# Designing a minibinder against a Clostridium HDIG domain-containing protein

The site on this Clostridium HDIG domain-containing protein is largely helical, with exposed aromatic and aliphatic side chains interspersed with lysines and arginines. The chemical problem for an 85-residue helical minibinder is to cover that greasy surface while accommodating the positive charges. All structures and binding outcomes here are computed predictions, not measurements.

Target sequence: MYLYRVKQFYWTISSFFRKVDYKYINEYLTLEEIEFFNRLKKSEKLHCIRVSKDAAEYYESILQEERLMDVSKDMVIKLGLLHDIGKIKQPLTAIDKSIIVILNKLTKGELKNKSKSKKVYIYYNHPEEGVKILKDIGYDEEFLYAVKNHHKKIQNPSMALKILKYADNKN

Starting binder and first lead: MSPLEEALAEIELMELIFRLYLAAEPEEYDEEVGREAIRYARRLRRAARRMLRGEDVGEAFRELLRTLREMKEYAEEVEAAEAAQ

The predicted pose of the binder on its target:
């Protein structure tokens, strides 16, 4: 918990001095997808770009050692860019996130189940909300599965999910 | 707000949050990580305030970036040590 919070503050604070690589997202996303992506906060845009680039790099390292079925480099790039798109439904500030963590601690882990707050809901459910957006765009079930489950412990994850989780956990 | 003012607000929140964690849950809390986080936040705040006041801005910015780099490296070291246990 505390280590994760230190990393989160590092990325958020440093984001104010970094630039978003719009050339990269324009290369891989459609205009409709870019419009959704641009609704993310700057720190989230930077996060998704880092995840996307690390996912692509990891994909290439695995490709040298294993035969990859039903997973392409383009797919993992887009997974990295779009996996957190559900956060556009209710943007969360660093203050919001910190309050949620404190309240969850004070409620002994029951905040997710007891709160009626939209901010609390999106904090815990942005994977599912992202799936709704991406399904409407037309992404297939393999892509949606990875987005839906990227914060869950899954017994037998698909290769796409493995790659996304590796890259997401690193950032 | 300017990017610097936004960063300073986040730095001050970082210090507050880790002080609250330290005060509230010492037994379930990694005190070393929490105390180091507070030390990093204080260094970041001093640098950001010097920049905002226009005092030794170049030196202050280099200290800010150095502190961020050290903070990231510290988090990676702790993560590696926990994974080895």

## Trial 1: Ala7→Phe, Leu13→Asn, Leu64→Met

Binder Ala7 rests on target Phe16 and Phe17, Leu13 on target Phe9, Ala94 and Ile95, and Leu64 on target Phe17. With these substitutions, computed binding goes down, and the variant has no reliable placement. Crowding at position 7 or lost nonpolar contact at 13 could be responsible.

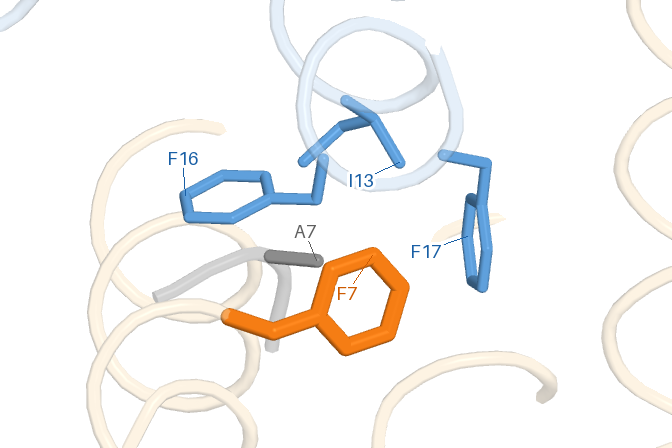
Binder Ala7→Phe beside target Ile13, Phe16 and Phe17, with the old side chain gray, the new one orange and target residues blue. These views use one predicted model apiece and draw its polar contacts as dashes; the text counts only contacts that most of the models share.

## Trial 2: Ile11→Leu, Ile17→Ala, Tyr21→Asp

Binder Ile11 touches target Ile13, and Ile17 touches target Ser98. Binder Tyr21 lies against target Tyr2 and Val101, making a backbone hydrogen bond with the former. The predicted loss is large, leaving no trustworthy pose. Shrinking two side chains plausibly strips away too much packing.

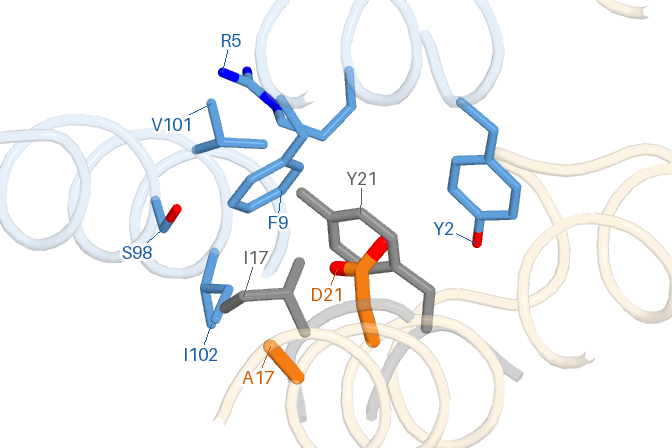
Binder Tyr21→Asp and Ile17→Ala, overlaid on the earlier pose, near target Tyr2, Ser98 and Val101.

## Trial 3: Glu6→Arg, Glu10→Leu, Phe18→Leu

Binder Glu6 meets target Phe16, Glu10 meets target Phe9, Thr12 and Ile13, and Phe18 spans target Tyr2, Arg5, Val6 and Phe9. The variant is far less likely to bind, by the model, and its position is uncertain. Losing the broadly engaged ring is one possible cause.

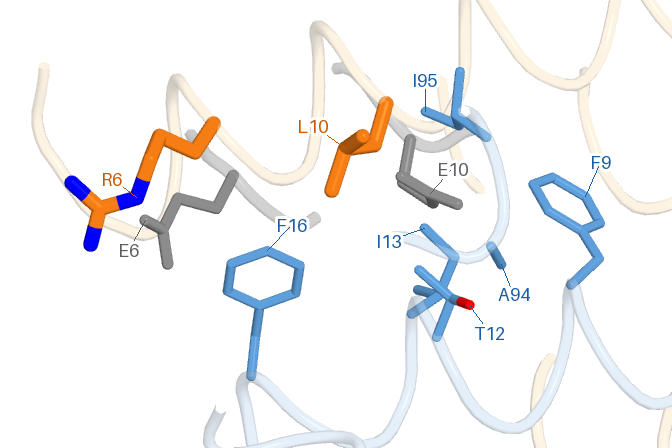
Binder Glu10→Leu and Glu6→Arg near target Phe9, Thr12, Ile13 and Phe16.

## Trial 4: Ala7→Arg, Glu25→Asp, Leu68→Phe

Binder Ala7 faces target Phe16 and Phe17, Glu25 forms a salt bridge with target Lys105, and Leu68 contacts target Tyr10, Ile13 and Ser14. The modelled interface deteriorates sharply, with no dependable pose. Both enlargements of Ala7 accompany losses, suggesting limited room, although neither is tested alone.

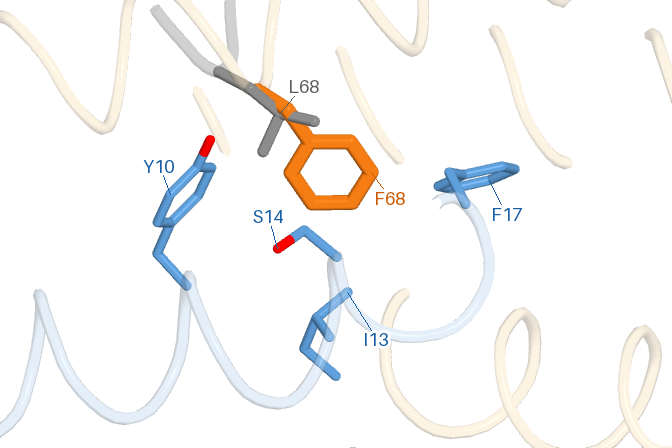
Binder Leu68→Phe among target Tyr10, Ile13, Ser14 and Phe17.

## Trial 5: Met14→Trp, Ala75→Val

Binder Met14, in the first helix, touches target Phe9, while Ala75, in the third, touches target Lys7. The pair brings a predicted gain and becomes the current lead. Trp14 reaches target Arg5, Gln8, Phe9 and Ala94, and Val75 adds target Leu3 and Val6. Wider coverage at either position may outweigh the lost salt bridge to target Lys105.

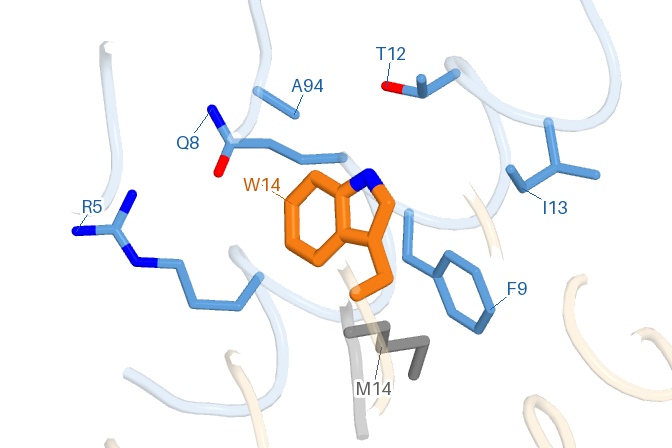
Binder Met14→Trp near target Arg5, Gln8, Phe9 and Ala94.

## Trial 6: Tyr29→Arg, Glu31→Leu, Lys72→Arg

Binder Tyr29 leans on target Tyr2 and Lys72 on target Tyr10, while Glu31 has no consistent partner. Computed binding is essentially unchanged, so the lead stays. Arg29 loses its contact, Leu31 grazes target Tyr2, and Arg72 keeps target Tyr10 but approaches the like-charged target Arg18. New backbone hydrogen bonds to target Tyr2 may compensate.

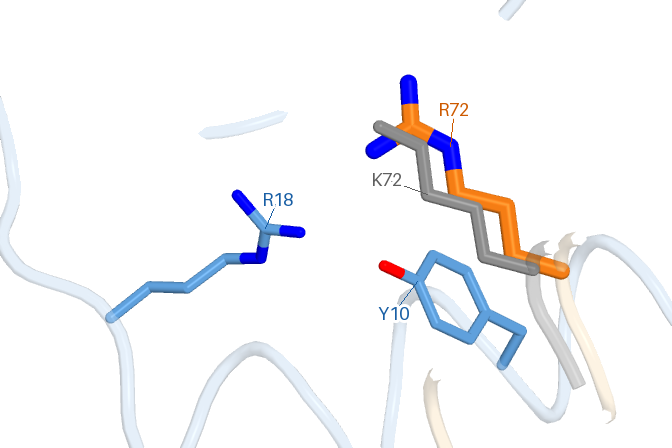
Binder Lys72→Arg with target Tyr10 and Arg18.

## Trial 7: Ile17→Leu, Leu64→Gln

Binder Ile17 sits against target Ser98, and Leu64 against target Phe17. Computed binding falls steeply, and no credible pose emerges. A polar amide may suit the target's ring poorly, or position 17 may need isoleucine's shape.

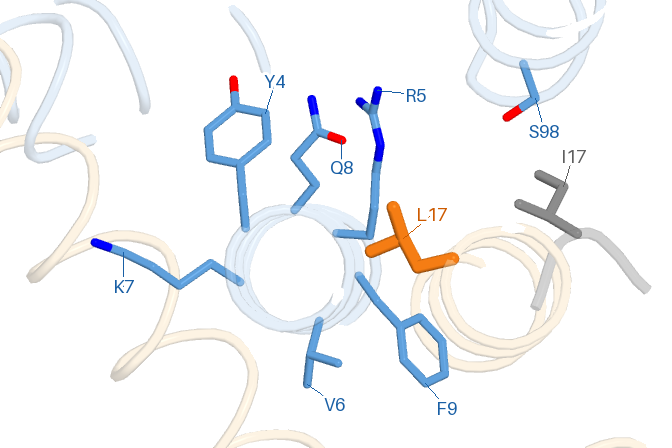
Binder Ile17→Leu, overlaid on the earlier pose, near target Arg5, Phe9 and Ser98.

## Trial 8: Met71→Tyr, Val75→Trp

In the binder's third helix, Met71 covers target Phe9 and Tyr10, and Val75 covers target Leu3, Val6 and Lys7. The model finds the variant about as likely to bind, and the lead is retained. Tyr71 hydrogen-bonds to the backbone of target Val6, while Trp75 trades target Leu3 for Tyr10. This patch apparently tolerates bulk without rewarding it.

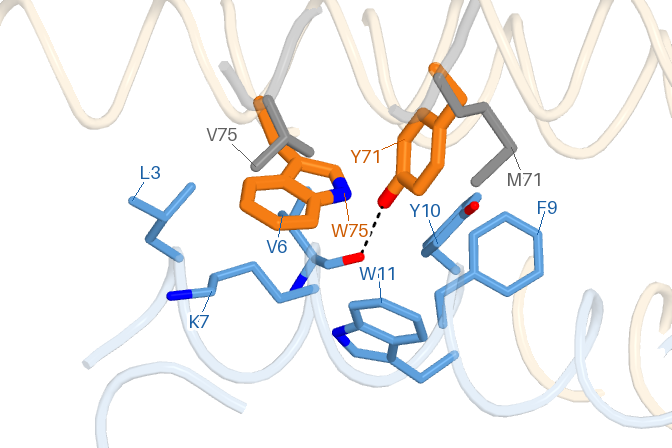
Binder Val75→Trp and Met71→Tyr near target Leu3, Val6, Lys7 and Tyr10.

## Trial 9: Leu22→Glu, Glu28→Ile, Leu64→Phe

Binder Leu22 makes no lasting target contact, Glu28 brushes target Met1 and Tyr2, and Leu64 touches target Phe17. The modelled interface improves, and all three substitutions are carried forward. Phe64 contacts both target Ile13 and Phe17, Ile28 settles on target Met1, and Glu22 skims target Tyr2. Extra nonpolar packing at the site's two ends is a likely, though unseparated, explanation.

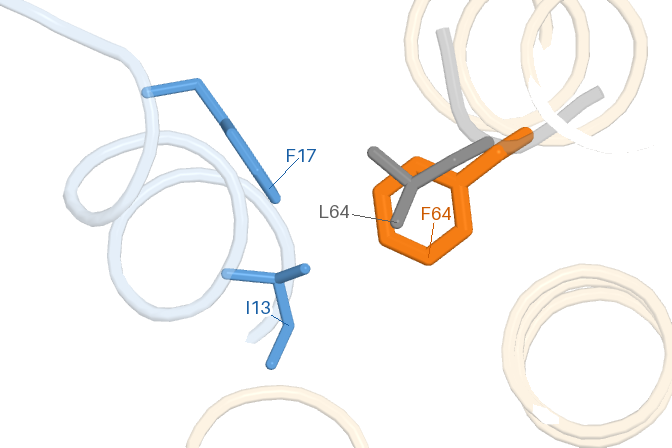
Binder Leu64→Phe beside target Ile13 and Phe17.

## Trial 10: Glu6→Gln, Glu22→Asp

Binder Glu6 lies on target Phe16, and Glu22 only just reaches target Tyr2. A predicted loss follows, and the pair is dropped. Gln6 keeps its contact, whereas the shorter Asp22 has none that persists. Aspartate's weaker helix propensity may contribute, but the contacts explain little.

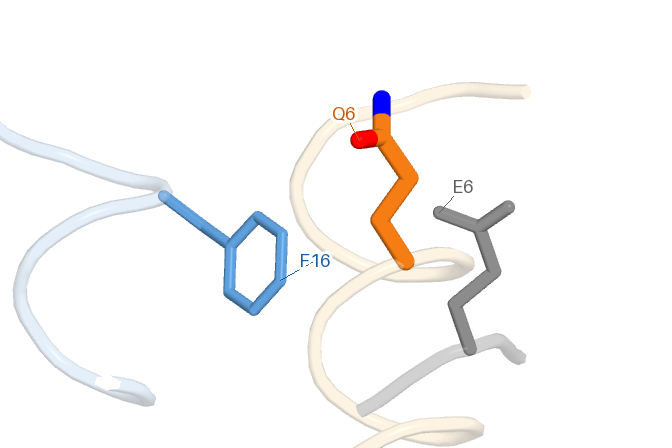
Binder Glu6→Gln next to target Phe16.

## Trial 11: Val33→Thr

Binder Val33, in the second helix, contacts target Tyr2 and Leu3. This variant is less likely to bind, by the model. Thr33 keeps both neighbours, but binder Tyr21 loses its hydrogen bond to target Ser98. Since the shapes are similar, replacing a methyl with a hydroxyl in a nonpolar patch is the probable cost.

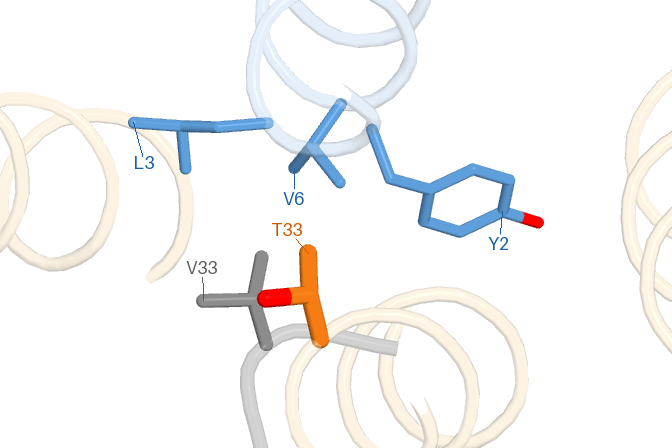
Binder Val33→Thr near target Tyr2, Leu3 and Val6.

## Trial 12: Glu6→Lys

Binder Glu6 has target Phe16 as its partner. Reversing the charge leaves computed binding about level, and the lead stands. Lys6 touches the same ring, suggesting that charge matters little here and casting more suspicion on Asp22 in trial 10.

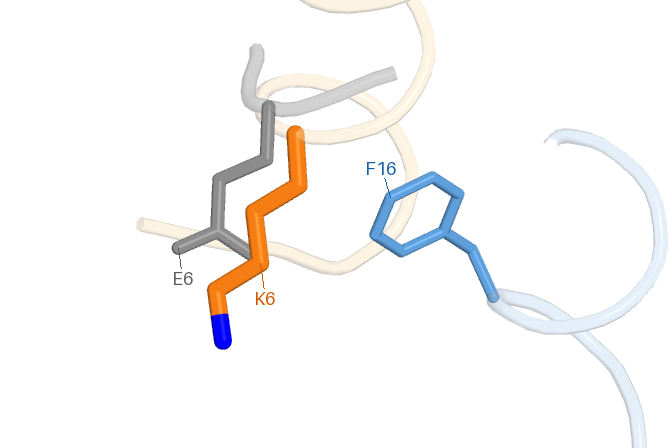
Binder Glu6→Lys next to target Phe16.

## Trial 13: Glu10→Arg, Asp30→Asn, Val33→Tyr

Binder Glu10 nestles among target Thr12, Ile13, Phe16 and Ile95. Binder Asp30 grazes target Tyr2, and Val33 touches target Tyr2 and Leu3. The modelled interface deteriorates badly. Arg10 retains only target Ile95, while Asn30 and Tyr33 keep their positions' partners. A long cation probably fits this pocket poorly, though the bulk of Tyr33 may also count.

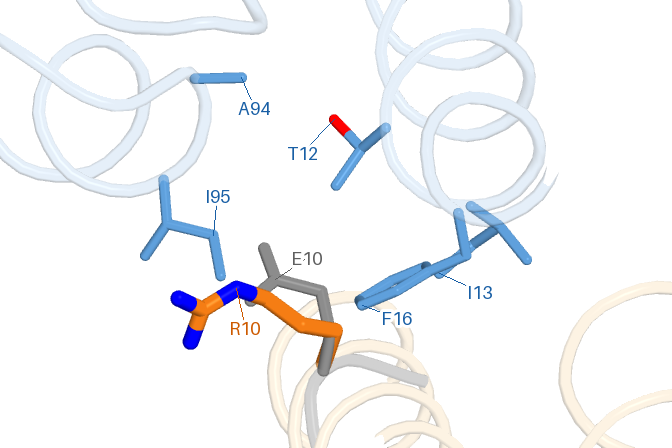
Binder Glu10→Arg near target Thr12, Ile13, Phe16 and Ile95.

## Trial 14: Glu10→Ile

Binder Glu10 places an acid among target Thr12, Ile13, Phe16 and Ile95. Computed binding goes up, making this variant the current lead. Ile10 keeps those neighbours and adds target Ala94. It likely fills the mostly nonpolar pocket without the cost of burying a charge. The similar leucine in trial 3 may have been undone by its companion substitutions or its different branching.

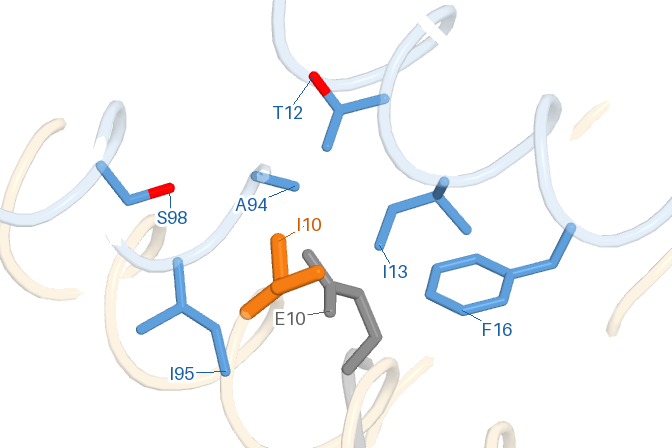
Binder Glu10→Ile among target Thr12, Ile13, Phe16, Ala94 and Ile95.

## Trial 15: Trp14→Glu, Leu65→Ser, Met71→Ile

Binder Trp14 contacts target Arg5, Gln8 and Phe9 and hydrogen-bonds to target Ser98. Binder Leu65 touches target Phe17, and Met71 touches target Phe9 and Tyr10. The result is a large predicted loss. Glu14 gains a salt bridge with target Arg5 and Ile71 holds its contacts, but Ser65 loses target Phe17. The ion pair seemingly cannot repay the nonpolar surface removed.

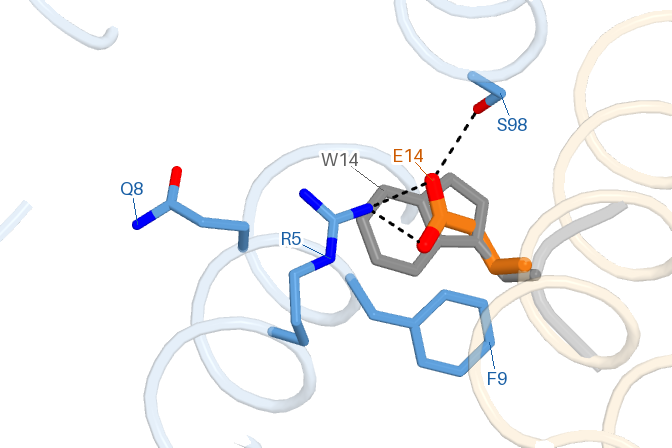
Binder Trp14→Glu near target Arg5, Gln8, Phe9 and Ser98.

## Trial 16: Ala9→Lys, Trp14→Met, Asp30→Asn

Binder Ala9 brushes target Ile95, Trp14 engages target Arg5, Gln8, Phe9 and Ser98, and Asp30 skims target Tyr2. The model rates this variant more likely to bind, and it takes the lead. Met14 lies on target Phe9 and Ile13, Lys9 has no stable partner, and Asn30 still skims target Tyr2. Binder Pro3 and Ala7 gain contact with target Phe17, perhaps because the helix seats differently. No substitution is isolated, but tryptophan appears dispensable.

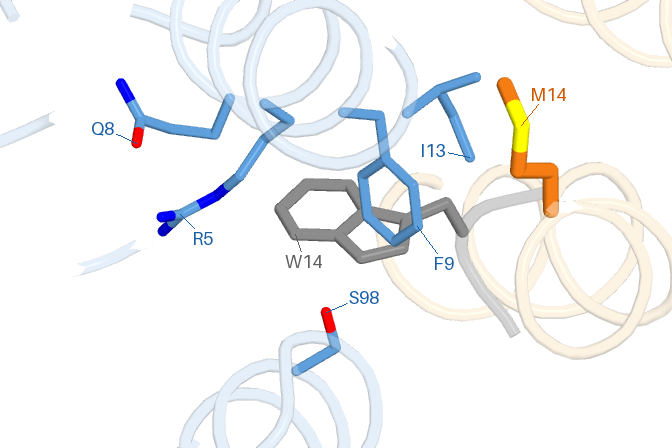
Binder Trp14→Met near target Arg5, Phe9, Ile13 and Ser98.

## What this target wants from a binder

The trial 16 design is the best overall, with a confidently modelled interface and a large predicted gain over the start. It carries Ala9→Lys, Glu10→Ile, Leu22→Glu, Glu28→Ile, Asp30→Asn, Leu64→Phe and Ala75→Val.

Final binder: MSPLEEALKIIELMELIFRLYEAAEPEIYNEEVGREAIRYARRLRRAARRMLRGEDVGEAFREFLRTLREMKEYVEEVEAAEAAQ

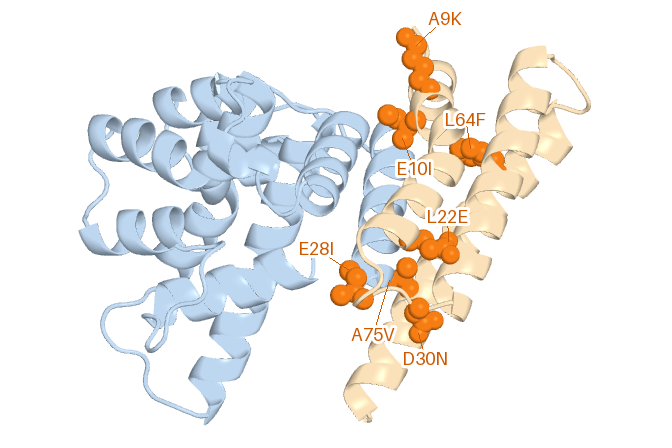
The final complex, with the target pale blue, the binder pale orange and side chains that differ from the start as orange spheres.

The predictions favor nonpolar coverage of target Phe9, Ile13, Phe16, Phe17 and Ile95. The clearest preferences, each tested alone, are isoleucine over glutamate at binder position 10 and valine over threonine at 33, against target Tyr2 and Leu3. Evidence from combined substitutions supports a small Ala7, a largely nonpolar residue at 14, Phe64 and Val75, and retaining Leu13, Ile17, Phe18, Tyr21 and Leu68.

Charges appear best placed around the rim, where binder Glu25, Glu27 and Glu79 pair with target Arg5, Lys105 and Lys7, respectively, and position 6 accepts either sign. The predictions argue against charge at binder positions 10 and 14, bulk at 7, and polar replacements at 33, 64 or 65.